# Side-chain recognition of a RelE/ParE family toxin by a minibinder

The target is a bacterial type II toxin-antitoxin system RelE/ParE family toxin.

Target sequence: MFYKVLYKKEAKKFIKKNKIYGIKFMKAFDEISKDKNKIFEYDIKKYIHKDYYDIFRMRIGDYRAIFRIIDTEIVILVFDIDSRGEIYKK

Starting binder sequence: QKLKEKKFEFYAKLYDEESGNSFERYIEITMSADKEEAEKDIEEFADKIYDALMELEEFEPEAEEIKELKRKAYSAAANLFMEFDKKLNQ

Here is the predicted structure of the unmutated complex.
């Protein structure tokens, strides 16, 4: 079963602005949506969030994506993608 | 630091009879042997693949034909990015 990948507004803005890394992240999430074992092929760490316990951070190059895997909805929800050194609330 | 010249392409065509919408993209680029020109070629290809992916968002996303075209677009970009990364490490 394939997970649906949804990008929130801030993630969409990044992908449009930086298409090389945007496509790299989109491809990574597409691969994970089809086979969750692909998570282990990427630099993913748990992201500490006050409201959610299933939030993760994927790093590719100087950028990272904040996302959630929601098994009950069969969805990967990407909140934001941004450069190193930014303080991120979303 | 010369990269070997290499050709990369993406072709997809679709006509949606129900909506009357059509999609056709042929994207071809030759990655230059020169490193600086190759970087420009990669950015150009990424722009074109991104535009194709965004146009595909206007079709029925659950249709198998659309899913397959998106997968082909991701693969085309990934092949180029991977070849460039390999050449940089030579």

All structures and binding effects described here are computed predictions, not measurements.

## Step 1. A46M, E62Y and Y74N

In this model, the replacements A46M, E62Y and Y74N appear to leave the binder worse at binding than the starting design, which remains the template, the best design so far. There, binder A46 in helix 1 rests against target K19 and I20, binder Y74 in helix 2 covers target M26, K27 and D30, and the binder's loop residue E62 grazes target K4. The variant has no reliable placement, and no single replacement can be blamed.

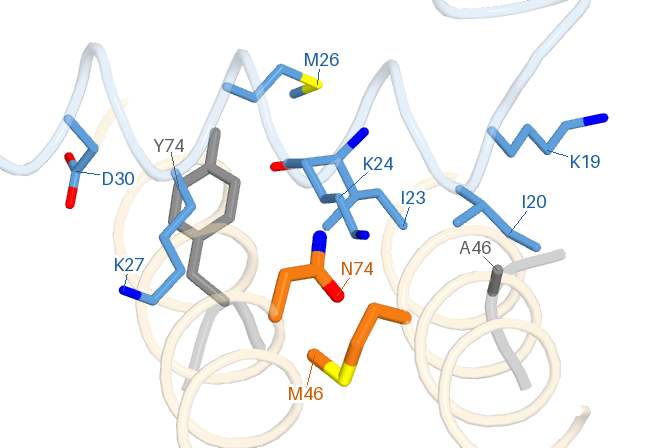
Y74N and A46M laid onto the template's pose near target K19, I20, M26, K27 and D30, with old side chains gray, new ones orange and target residues blue. Here and below, any dashes link polar atoms that lie close in one sampled model; only those that persist from model to model count as bonds in the text.

## Step 2. A46D

The A46D variant is predicted to bind less tightly than the template and is set aside. The alanine's methyl group lies against target K19 and I20, whereas the aspartate variant cannot be placed with confidence. Although a lysine is nearby, pressing a carboxylate against isoleucine probably costs more in lost hydration than charge attraction repays.

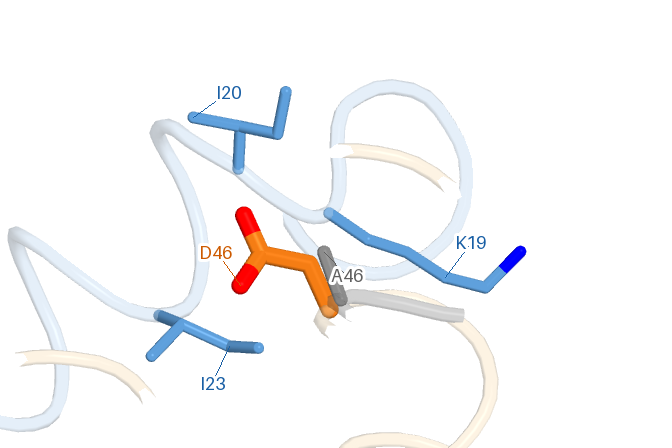
A46D laid onto the template's pose beside target K19, I20 and I23.

## Step 3. I42F

I42F is expected to weaken binding, so the template keeps its isoleucine. This helix 1 residue makes a nonpolar contact with target I20, and with phenylalanine the bound arrangement becomes uncertain. Both side chains are hydrophobic, which suggests that hydrophobicity alone does not satisfy this position.

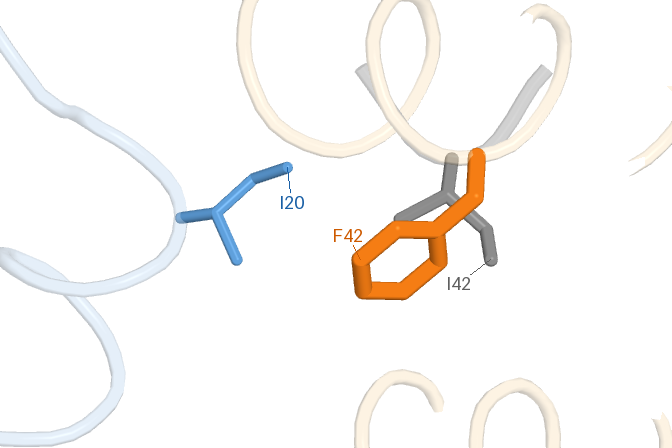
I42F superimposed on the template's pose beside target I20.

## Step 4. M54Q

According to the structural model, M54Q increases binding, and the variant becomes the template. Methionine and glutamine alike only brush target M26 from helix 1. Nearby, binder Y50 gains contact with target M26 and gives up target K16. A polar amide may suit the rim of the interface better than a nonpolar chain, though the direct contacts do not explain the gain.

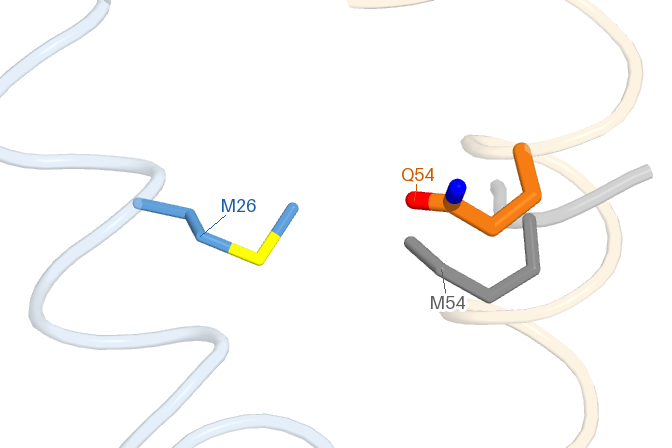
M54Q beside target M26.

## Step 5. A78L

A78L is predicted to be roughly neutral for affinity and is not retained. Leucine, like alanine, leans on target K27 from helix 2. Binder L53 gains target M26 and binder A77 gains target I23, while packing is lost between binder A46 and target I20 and between binder D47 and target K19. These gains and losses plausibly cancel.

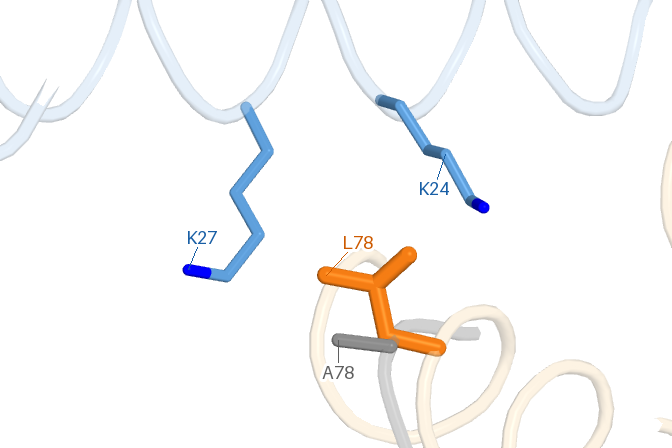
A78L beside target K24 and K27.

## Step 6. F81S

With F81S, the modelled binder holds the target far less firmly, and the template stands. The phenylalanine ring in helix 2 spreads across target I20, I23 and K24, while the serine variant finds no dependable position. A small hydroxyl side chain cannot cover isoleucines and a lysine's hydrocarbon stem, so the likely cause is the loss of a hydrophobic anchor.

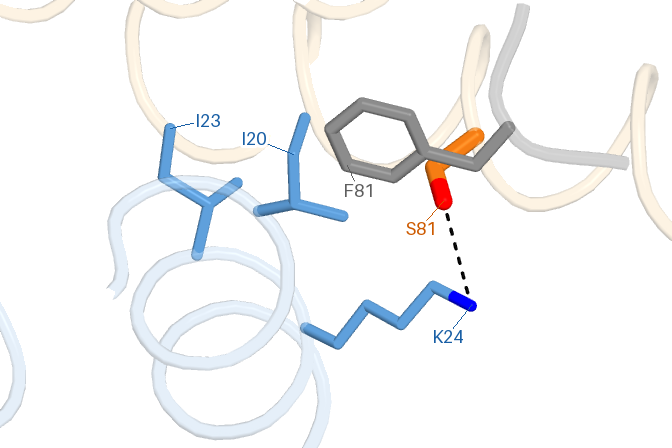
F81S beside target I20, I23 and K24.

## Step 7. I42M, F81R and D85T

In this model, I42M, F81R and D85T together appear to leave the binder far worse at binding, and none is kept. In the template, binder I42 meets target I20, binder F81 covers target I20, I23 and K24, and binder D85 skims that lysine. The new contacts are uncertain. An arginine facing isoleucines and a lysine is a reasonable suspect, given step 6, but its effect is not isolated.

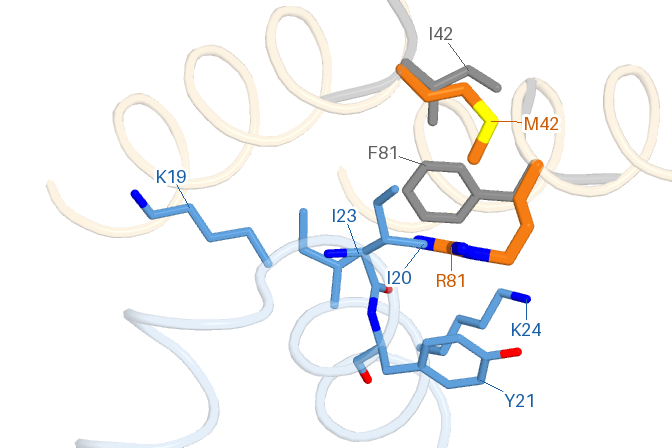
F81R and I42M laid onto the template's pose near target K19, I20, Y21, I23 and K24.

## Step 8. I42Y, E44K and S75T

The variant carrying I42Y, E44K and S75T is predicted to bind far more tightly, and all three replacements enter the template. Binder Y42 preserves the contact with target I20, and position 44 has no lasting target contact with either charge. In helix 2, T75 forms a hydrogen bond to target K34, where serine had no steady partner.

Elsewhere, binder Y50, L53 and R71 gain packing against target K16, I23 and F2, respectively, while binder D47, K67 and Y74 lose it against target K19, F2 and M26. The new hydrogen bond is an appealing explanation, but the credit belongs to the set as a whole.

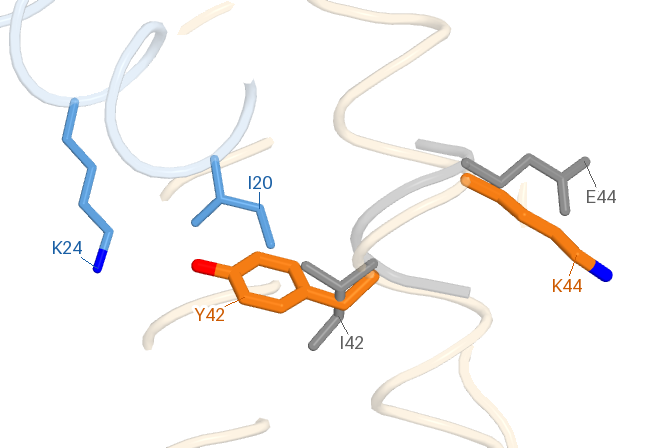
I42Y and E44K with target I20 and K24.

## Step 9. Q54M

Q54M is expected to weaken binding greatly, so glutamine stays. Binder Q54 makes only glancing contact with target M26, yet restoring methionine leaves the complex without a well-defined arrangement. The reversal agrees with step 4: glutamine is favored over methionine in two different backgrounds, for reasons its contacts do not reveal.

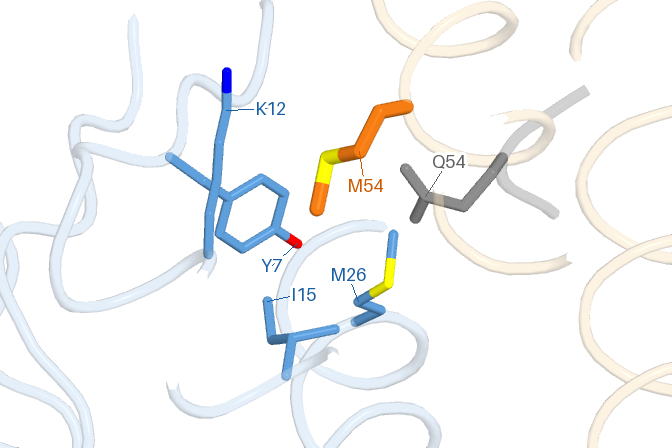
Q54M with target Y7, K12, I15 and M26.

## Step 10. A78L

According to the structural model, A78L now increases binding, and it joins the template. Alanine reaches only target K27, whereas leucine extends across target M26, K27 and D30. The broader packing seems to outweigh losses elsewhere: binder L53 leaves target I23, and binder R71 loses both its packing and a backbone hydrogen bond with target K34.

In step 5, the same leucine reached no further than alanine. The replacements of step 8 presumably alter how helix 2 sits, so a neutral result in one background need not hold in another.

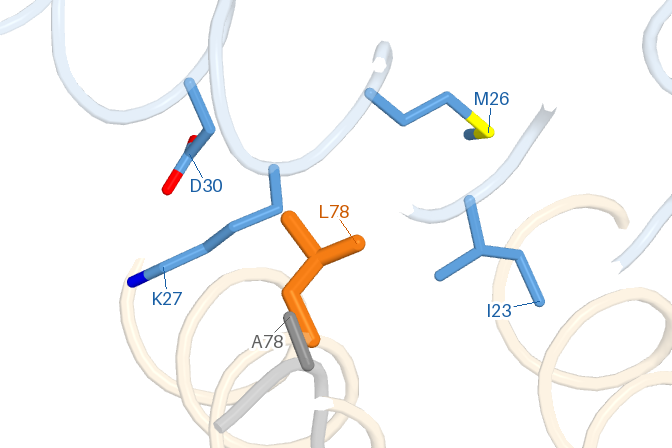
A78L among target I23, M26, K27 and D30.

## Step 11. A46I

A46I is predicted to reduce affinity sharply and is discarded. Isoleucine still lies against target K19 and I20, as alanine does, but target I23 loses binder I49 and meets binder L53 instead. The branched side chain may wedge helix 1 out of its close fit, even though its nonpolar chemistry suits the surface.

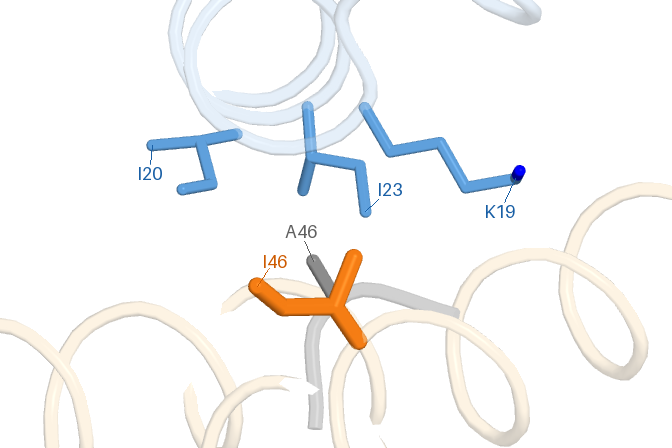
A46I beside target K19, I20 and I23.

## Step 12. E65K

With E65K, the modelled binder holds the target far less firmly, and glutamate is retained. Binder E65 in helix 2 has no persistent target contact, and the variant cannot be positioned reliably, so contacts offer no explanation. Reversing the charge might disfavor approach to a lysine-rich target or disturb the binder's own helix. It cannot be a blanket rule, since E44K is part of the favorable set in step 8.

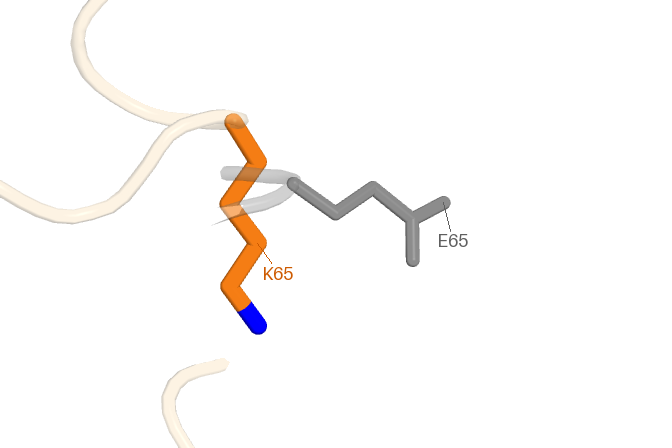
E65K laid onto the template's pose, with no target residue close enough to draw.

## Step 13. A77L

In this model, A77L appears to leave the binder about as good at binding as before, and the template is unchanged. Neither alanine nor leucine engages the target consistently from this helix 2 position. In contrast to neighboring position 78, the extra nonpolar surface apparently finds nothing on the target to cover.

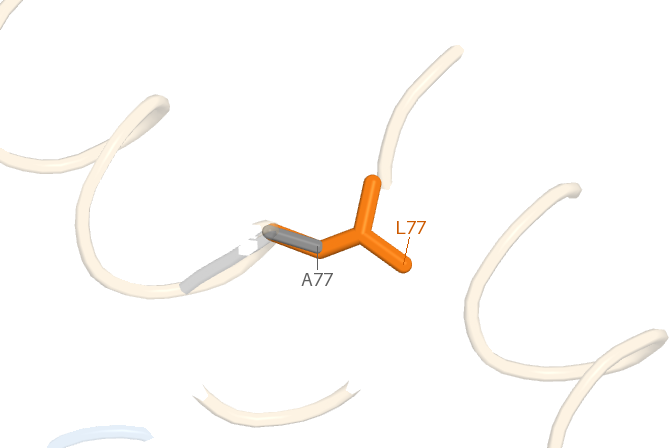
A77L, with no target residue near enough to be shown.

## Step 14. A46D

The A46D variant is predicted to bind far less tightly than the present template and is again set aside. Alanine's close contact with target K19 and I20 gives way to an unresolved placement, as in step 2. Since both charged aspartate and nonpolar isoleucine fare poorly, limited room is the simplest shared explanation. The methionine in step 1 is consistent with this, although it is not tested alone.

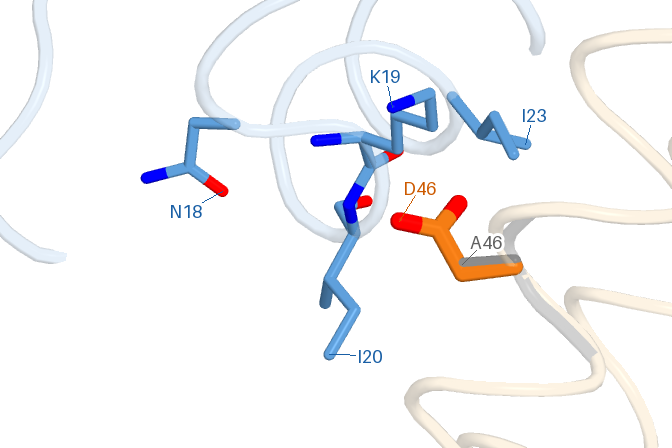
A46D superimposed on the template's pose near target N18, K19, I20 and I23.

## Step 15. Y74K

Y74K is expected to leave binding about unchanged, and tyrosine stays. Binder Y74 lies against target M26 and D30, while lysine only skims D30 and forms no salt bridge. The ring's packing seems dispensable in this template, perhaps because binder L78 covers the same target residues.

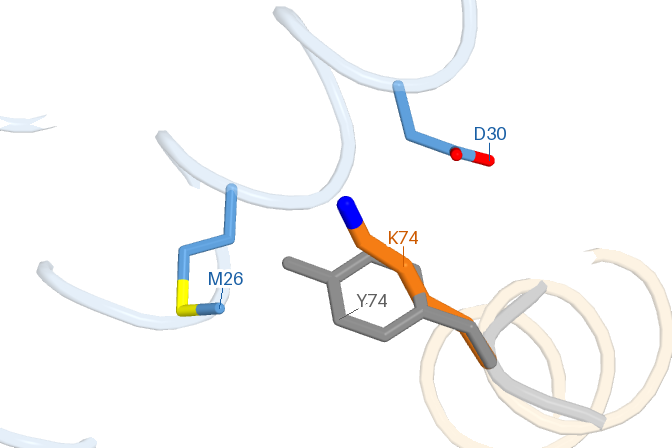
Y74K beside target M26 and D30.

## Step 16. Y42R

According to the structural model, Y42R leaves binding essentially unaffected, and it is not adopted. Arginine maintains the tyrosine's contact with target I20, probably through its hydrocarbon stem, while bringing a positive charge near target K24. Tyrosine and arginine both pair a nonpolar body with a polar tip, which might distinguish them from the phenylalanine of step 3, though that comparison spans different templates.

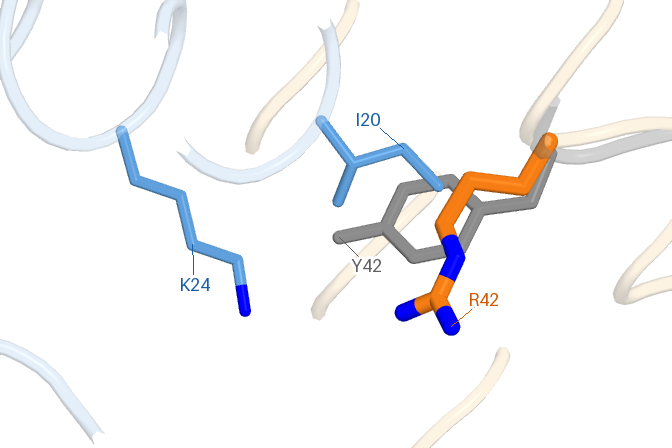
Y42R beside target I20 and K24.

## The final design

The best design is the template established in step 10, carrying I42Y, E44K, M54Q, S75T and A78L. It is predicted to bind far better than the starting design, and its interface is modelled with confidence.

Final binder sequence: QKLKEKKFEFYAKLYDEESGNSFERYIEITMSADKEEAEKDYEKFADKIYDALQELEEFEPEAEEIKELKRKAYTAALNLFMEFDKKLNQ

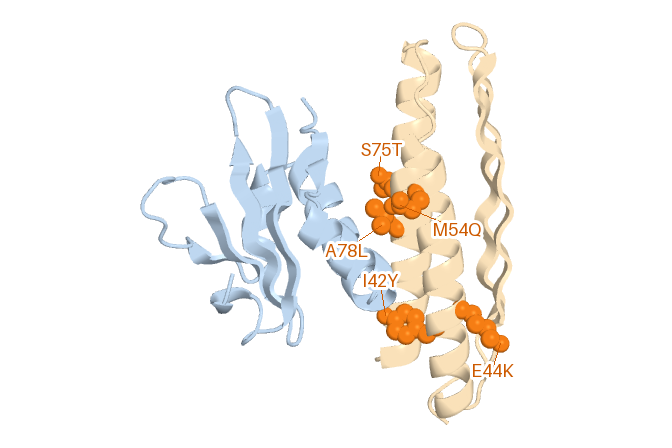
The whole final complex, with the target pale blue, the binder pale orange and the side chains that differ from the start as orange spheres.

## What this target wants from a binder

The predictions favor two helices that cover the target's nonpolar I20, I23 and M26. Binder position 81 calls for a large hydrophobic side chain, with phenylalanine lying over target I20 and I23. Position 46 calls for a small one, with alanine fitting against target K19 and I20. Leucine is favored at 78 when it can span target M26, K27 and D30, and position 42 accepts tyrosine or arginine against target I20. Binder I49, Y50, L53, R71 and M82 add further packing, although none is tested by replacement.

Around this core, the final model pairs polar side chains with the target's charges. Binder D47 and D85 form salt bridges with target K19 and K24, respectively. Binder T75 hydrogen-bonds to target D30 and K34, and binder N79 to target K27. Their individual contributions are not isolated. Glutamine at 54 and glutamate at 65 are also favored despite little or no direct contact, while lysine at 74 and leucine at 77 make little difference.

The predictions argue against bulk or negative charge at binder position 46, loss of the hydrophobic ring at 81, methionine at 54, lysine at 65 and, at least in the starting background, phenylalanine at 42.